# Minibinder design against the flagellar protein FlgN

The site on the bacterial flagellar protein FlgN is a largely helical surface where leucines, valines, isoleucines and a tryptophan lie among acidic and basic side chains. A binder has to cover the nonpolar patches while leaving the neighboring charges either solvated or paired.

Target sequence: MKDAIIELYEKGLCEKILLYDDLLNCFKKEKEALINMDLDNLWNISKEKDELCLKIDSIRQKIFAAAHFEPGQRHLAPVLIMERLPVNARSKFYELYHTLNKLKNEIDAIRKLNVRTVDHSLKFLDEIISIISGQARQDVIYNDRRRLNQSRSNMILSREV

Starting binder, 77 residues in four helices: NFKKKFEKAYLNASYFGFGEIINGDDETEEEKKKRKKKRKKLLKRVEDLYKKVEDADDDEDKEELFEMLVVLLARLQ

All structures and outcomes here come from computation, and none from experiment. Each step mutates the reference, meaning the best design so far, and is compared with it. Mutations come in groups, so individual effects can only be inferred. Residues belong to the binder unless marked as the target's.

## 1. Positions 27 and 69

Mutating glutamate 27 to proline and leucine 69 to tyrosine makes predicted affinity fall sharply, and no reliable complex emerges. Loop residue Glu27 only grazes target His75, as Leu69 in helix 4 does target Leu125. Such light contacts do not explain the result, though proline could constrain the loop and tyrosine could crowd the helices.

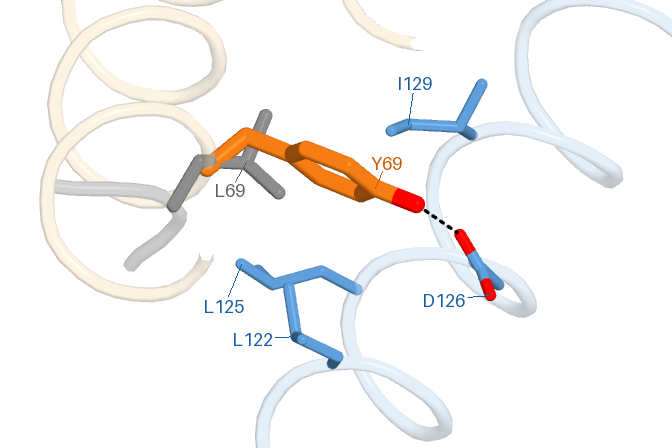
Leucine 69 to tyrosine near target Leu122, Leu125, Asp126 and Ile129, with the old side chain gray, the new one orange and target residues blue. In every panel, a dashed line is a polar contact in that particular model; the discussion ignores those that don't recur across predictions.

## 2. Positions 53 and 76

Valine 53 to glutamine with leucine 76 to glutamate is strongly disfavored by the calculation, which finds no convincing pose. Val53 in helix 3 rests on target Ile129, and Leu76 in helix 4 on target Val115 and Val118. Both mutations bring polar groups to hydrocarbon surfaces that probably cannot repay their loss of water.

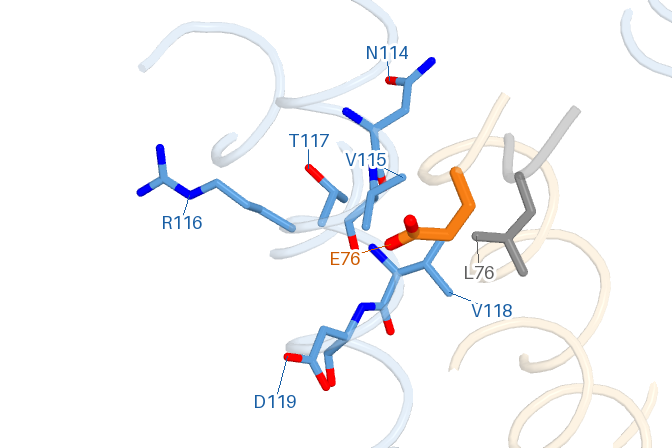
Leucine 76 to glutamate, laid onto the earlier pose, beside target Val115, Val118 and Asp119.

## 3. Positions 27 and 72

With glutamate 27 to leucine and leucine 72 to lysine, the design ranks far worse and its placement is uncertain. Glu27 is peripheral, whereas Leu72 in helix 4 nestles against target Val118, Ser121, Leu122 and Met155. A charge in that mostly nonpolar setting is the likelier cause.

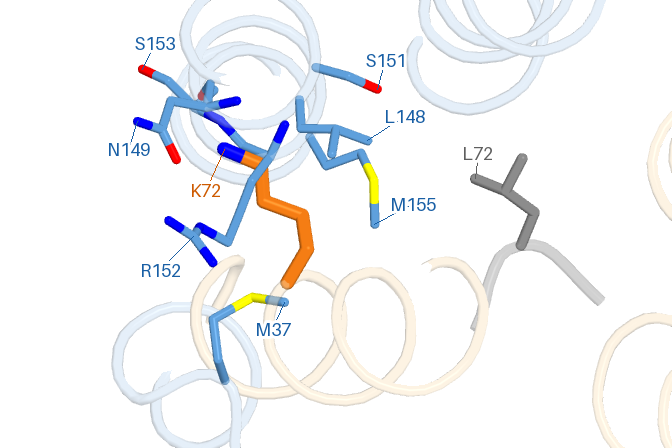
Leucine 72 to lysine, laid onto the earlier pose, with target Met37, Leu148, Arg152 and Met155.

## 4. Positions 71, 74 and 75

Predicted affinity falls with valine 71 to leucine, alanine 74 to threonine and arginine 75 to glutamine, all in helix 4. Residue 71 trades target Leu34 and Met155 for Leu39 and Leu42, while Thr74, like the alanine, makes only glancing contact. Gln75 hydrogen-bonds to target Glu30 and touches Val118, but gives up the arginine's packing on target Leu34 and Asn114 and its hydrogen bonds. The new contacts apparently do not make up for the old.

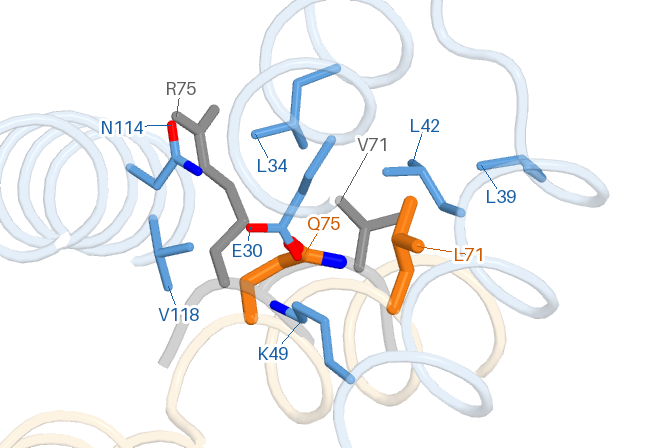
Arginine 75 to glutamine and valine 71 to leucine among target Glu30, Leu34, Leu39, Leu42 and Val118.

## 5. Positions 61 and 76

The calculation heavily disfavors aspartate 61 to serine with leucine 76 to aspartate, and yields no dependable complex. Asp61 in helix 4 lies against target Leu148. Position 76 again takes an acid where leucine covers the target's valines, and the repeated outcome suggests that a carboxylate suits this spot poorly.

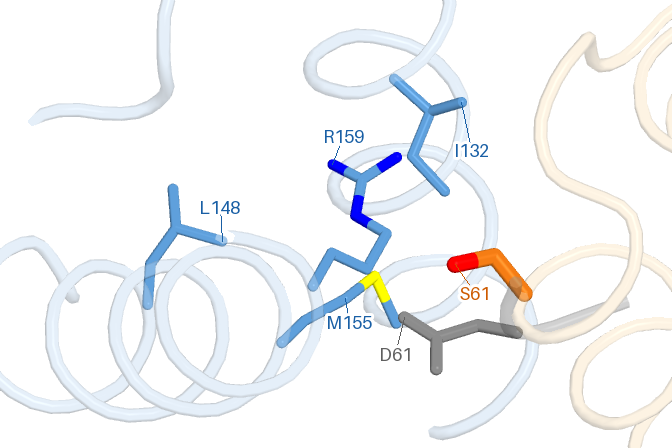
Aspartate 61 to serine with target Ile132, Leu148, Met155 and Arg159.

## 6. Positions 18 and 23

Phenylalanine 18 to arginine and asparagine 23 to leucine, both in helix 2, raise predicted affinity, and the variant becomes the reference. Phe18 lies on target Leu23, Phe27, Lys49 and Cys53. Arg18 keeps the last two, adding a salt bridge to target Asp50 and hydrogen bonds to target Ser46, which plausibly outweigh the like charge of Lys49.

The binder's Leu23 packs on target Asp108, where the asparagine made a hydrogen bond. Nearby, the backbones of Ile21 and Ile22 gain hydrogen bonds to target Tyr20.

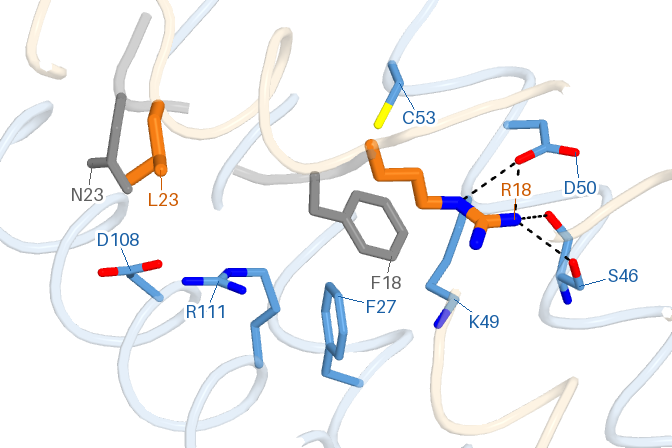
Phenylalanine 18 to arginine and asparagine 23 to leucine, with target Ser46, Lys49, Asp50, Cys53 and Asp108.

## 7. Positions 16, 52 and 71

Phenylalanine 16 to arginine, lysine 52 to methionine and valine 71 to tyrosine leave the ranking about level, so the reference stays. Tyr71 reaches much farther than the valine, which touches target Met37, and spans target Leu34, Leu39, Leu42, Val118, Ser121, Leu122 and Leu125. Met52 keeps target Ile129 and adds Ser133. However, loop residue 16 lets go of target Asp50 and Cys53, and the pose shifts, so gains and losses may cancel.

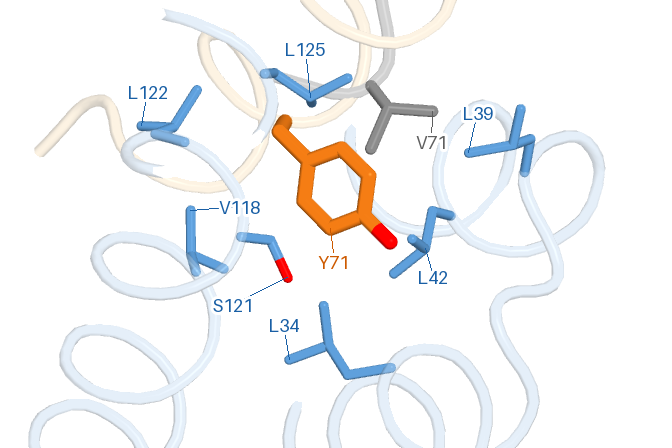
Valine 71 to tyrosine, with the old binder laid onto the new pose, among target Leu34, Leu39, Leu42, Val118 and Leu125.

## 8. Positions 42 and 72

Leucine 42 to tyrosine with leucine 72 to tryptophan ranks far worse, with no trustworthy pose. The binder's Leu42 in helix 3 meets target Asp119, and Leu72 fits against target Val118, Ser121 and Leu122. Large rings may be too bulky for these closely packed helices.

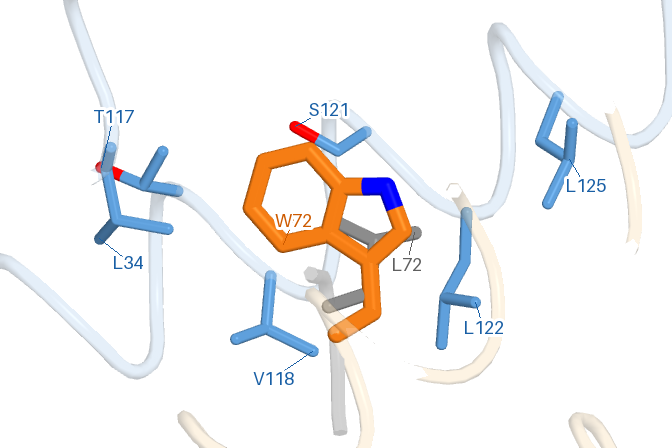
Leucine 72 to tryptophan near target Leu34, Val118, Ser121, Leu122 and Leu125.

## 9. Positions 23 and 68

Predicted affinity drops steeply with leucine 23 to isoleucine and methionine 68 to glutamate, and the binder finds no clear placement. Isoleucine alters the shape of the side chain facing target Asp108. The more drastic change is in helix 4, where an acid replaces the methionine covering target Leu125, probably a poor exchange.

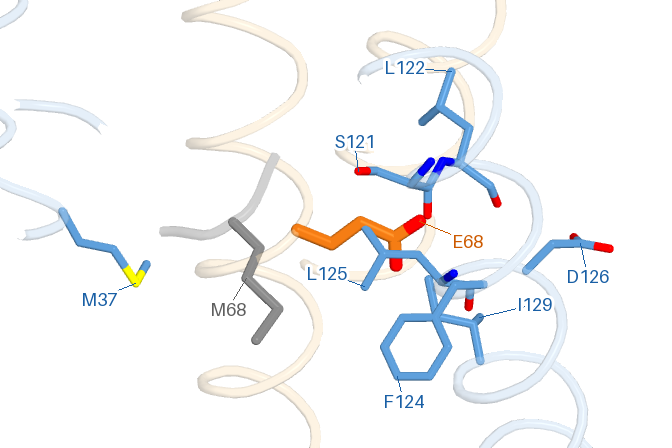
Methionine 68 to glutamate, laid onto the earlier pose, near target Met37, Leu122, Leu125 and Ile129.

## 10. Positions 16, 67 and 69

Phenylalanine 16 to methionine, glutamate 67 to tyrosine and leucine 69 to tyrosine are strongly disfavored, leaving the complex ill-defined. In the reference, Phe16 contacts target Asp50 and Cys53, Glu67 leans on target Leu39, and Leu69 brushes target Leu122 and Leu125. Tyr69 is shared with step 1, which casts suspicion on it without isolating it.

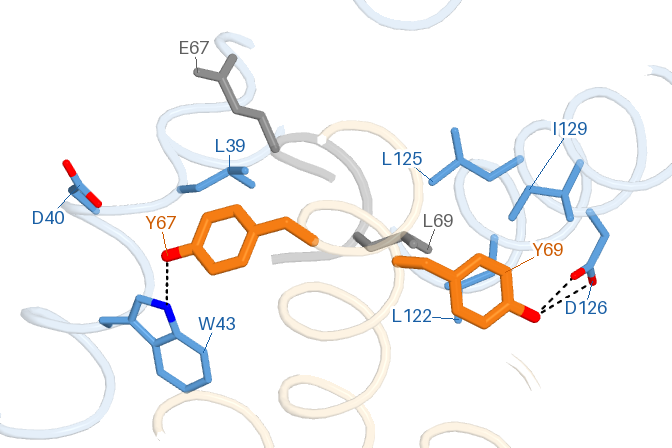
Leucine 69 to tyrosine and glutamate 67 to tyrosine, with target Leu39, Trp43, Leu122 and Leu125.

## 11. Positions 72 and 75

The design ranks much worse with leucine 72 to glycine and arginine 75 to glutamine. Gly72 loses target Ser121 and Leu122 and scarcely reaches Val118, and glycine also tends to weaken helices. Gln75 hydrogen-bonds to the backbone of target Leu42 but leaves target Leu34 and Asn114. Taken with steps 3 and 8, this suggests that position 72 needs a medium-sized nonpolar side chain.

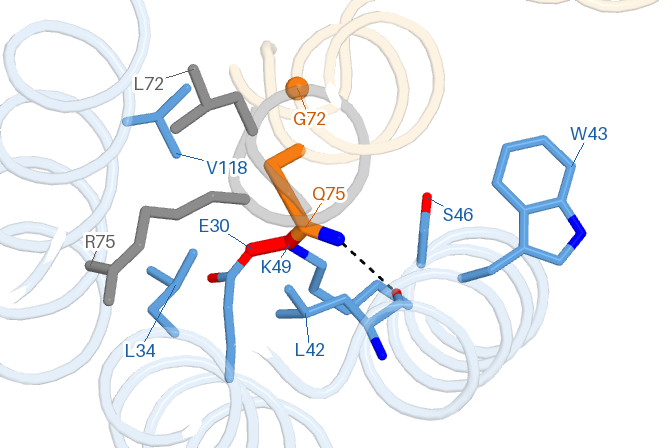
Arginine 75 to glutamine and leucine 72 to glycine, with target Glu30, Leu34, Leu42 and Val118.

## 12. Positions 16 and 18

Phenylalanine 16 to tyrosine with arginine 18 to glutamate brings a large fall in predicted affinity. Glu18 pairs with target Lys49 and touches Phe27, but forfeits the arginine's bonds to target Ser46 and Asp50. Tyr16 leaves target Asp50 and Cys53 and only skims Leu54. Pairing with the target's lysine seems a poor substitute for pairing with its aspartate.

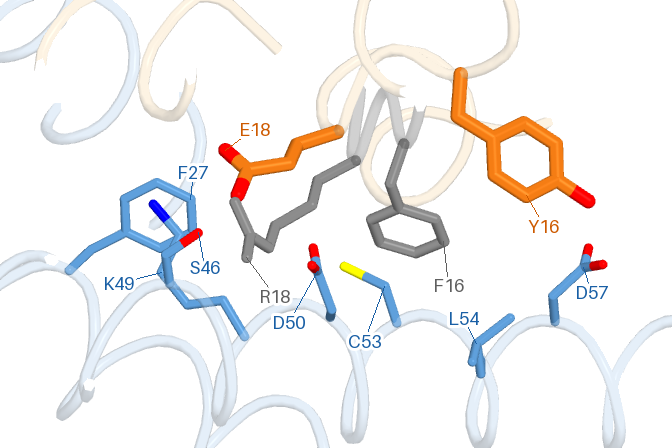
Arginine 18 to glutamate and phenylalanine 16 to tyrosine, with target Phe27, Ser46, Lys49, Asp50 and Leu54.

## 13. Positions 38 and 76

Lysine 38 to glycine with leucine 76 to valine is disfavored by the calculation. Val76 still packs on target Val118, as the leucine does. Gly38 in helix 3 loses both the lysine's contact with target Val115 and its salt bridge to target Asp119, the more evident cost.

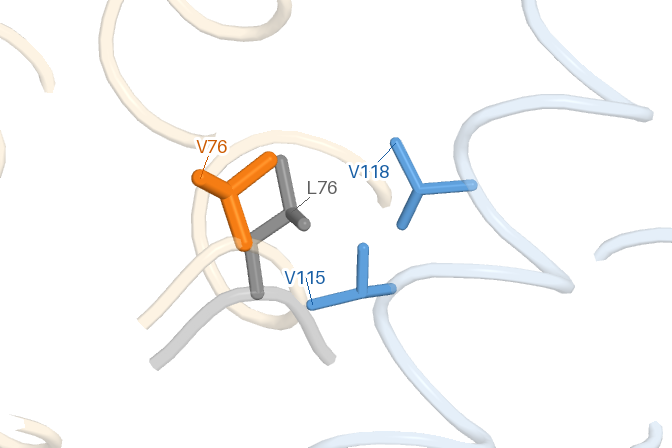
Leucine 76 to valine beside target Val115 and Val118.

## 14. Positions 56 and 74

Alanine 56 to isoleucine and alanine 74 to leucine rank better, and both enter the reference. Each alanine barely reaches the target. Ile56, in the loop after helix 3, now packs on target Ile132, and Leu74 on target Leu42 and Trp43. Both appear to fill spare room beside nonpolar surface, which the more polar Thr74 of step 4 only grazed.

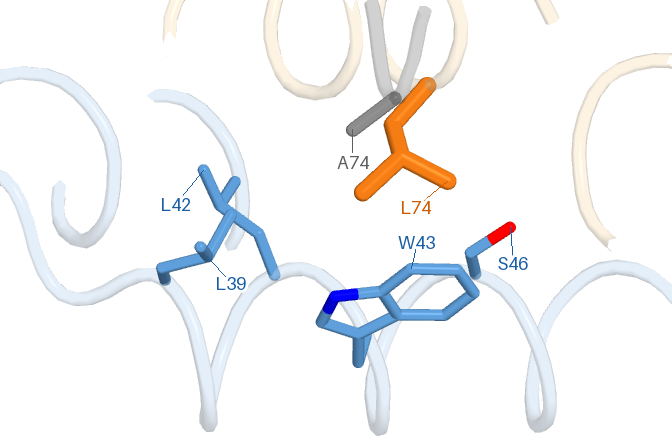
Alanine 74 to leucine with target Leu39, Leu42, Trp43 and Ser46.

## 15. Positions 2, 5 and 12

Predicted affinity is essentially unchanged by phenylalanine 2 to methionine, lysine 5 to methionine and asparagine 12 to threonine, and these helix 1 mutations are not kept. Met2 preserves the contact with target Leu39, and Met5 adds that leucine to its existing partner, target Trp43. Thr12 loses the hydrogen bond to target Asp50, perhaps offsetting the extra packing.

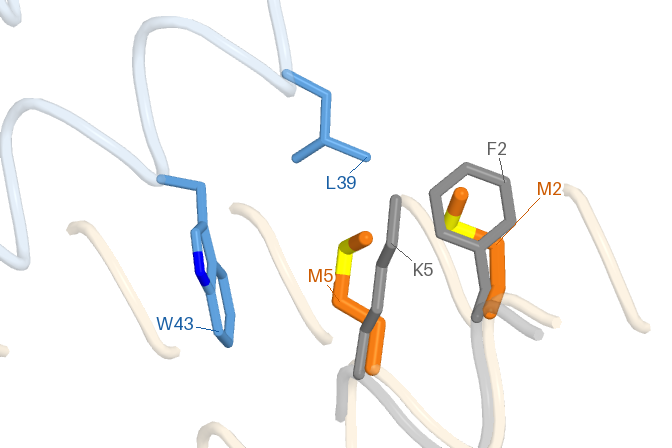
Lysine 5 to methionine and phenylalanine 2 to methionine against target Leu39 and Trp43.

## 16. Positions 12, 53 and 57

With asparagine 12 to arginine, valine 53 to arginine and aspartate 57 to tryptophan, the ranking is far worse. Arg12 loses the hydrogen bond to target Asp50. Arg53 brings a charge to the valine's partner, target Ile129, and Trp57 joins it there, though the aspartate had no lasting contact. Crowding may explain why the pose shifts and Arg18 loses its bond to the backbone of target Ser46.

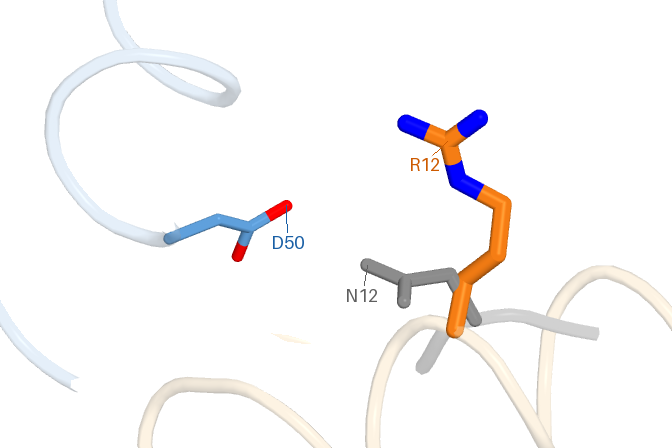
Asparagine 12 to arginine near target Asp50.

## 17. Positions 38, 42 and 69

Lysine 38 to methionine, leucine 42 to valine and leucine 69 to histidine lower predicted affinity greatly. Met38 and Val42 both disengage, giving up target Val115 and Asp119, salt bridge included. His69 extends the leucine's contact with target Leu125 to Leu122 and Ile129 and hydrogen-bonds to target Asp126. The pose moves, however, and these additions seem not to compensate for the loosening of helix 3.

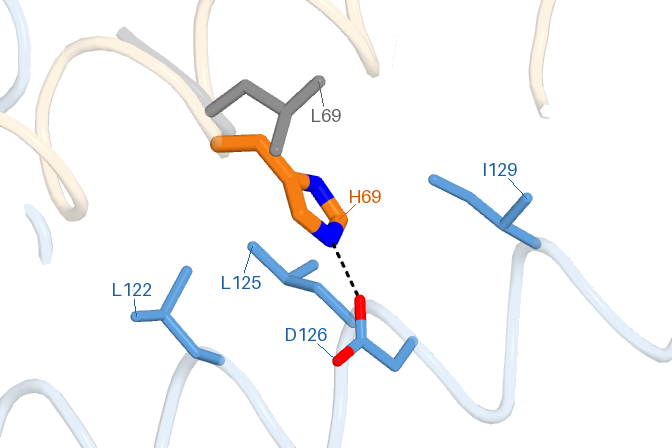
Leucine 69 to histidine among target Leu122, Leu125, Asp126 and Ile129.

## 18. Positions 20, 45 and 75

Glutamate 20 to aspartate, arginine 45 to lysine and arginine 75 to valine are favored by the calculation and carried forward. Asp20 in helix 2 just reaches target Arg60, where the glutamate had no stable contact. Lys45 in helix 3 stays on target Leu122 but drops the arginine's bonds to target Asp119.

Val75 loses the hydrogen bond to target Asn114, yet packs on target Glu30, Leu34, Asn114 and Val118. Unlike the earlier glutamines, it retains Leu34, suggesting that compact packing matters more here than hydrogen bonding.

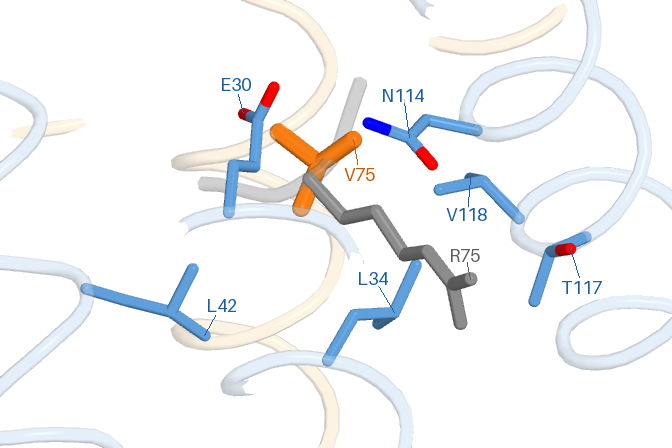
Arginine 75 to valine among target Glu30, Leu34, Asn114 and Val118.

## 19. Positions 5 and 58

Lysine 5 to leucine with aspartate 58 to lysine ranks about the same, and the reference is retained. Leu5 lies on target Trp43 much as the lysine's hydrocarbon stem does. Loop position 58 makes no persistent target contact with either charge.

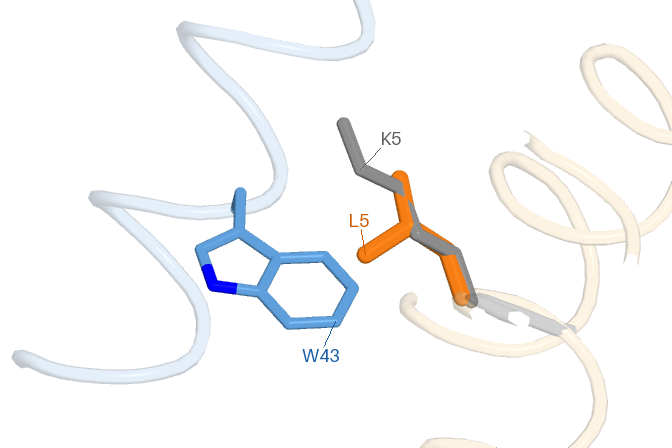
Lysine 5 to leucine against target Trp43.

## The resulting design

The best design is that of step 18, which combines Arg18, Asp20, Leu23, Lys45, Ile56, Leu74 and Val75. It ranks far better than the start, and its interface is predicted with confidence.

Final sequence: NFKKKFEKAYLNASYFGRGDIILGDDETEEEKKKRKKKRKKLLKKVEDLYKKVEDIDDDEDKEELFEMLVVLLLVLQ

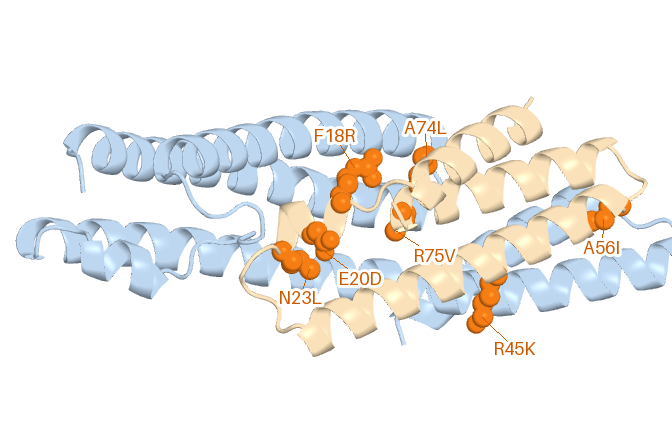
The final complex, with the target pale blue, the binder pale orange and side chains that differ from the start as orange spheres.

## What FlgN wants from a binder

The predictions favor a nonpolar face on helix 4. Leu72 and Leu76 cover the region around target Val118, Met68 meets target Leu125, Leu74 reaches target Leu42 and Trp43, and Val75 sits by target Leu34. Leu42, Val53 and Ile56 extend this aliphatic packing along target Leu122, Ile129 and Ile132.

Charge is favored where it has a suitable partner, notably Arg18 with target Asp50 and Lys38 with target Asp119. Positions 2, 5 and 58 appear more permissive.

Although no mutation was tested alone, the predictions argue against acids at 18, 68 and 76, polar side chains at 53, polar rings at 69, and charge, extra bulk or glycine at 72. Added contacts are not enough in themselves, since the variants that shift the pose rank no better.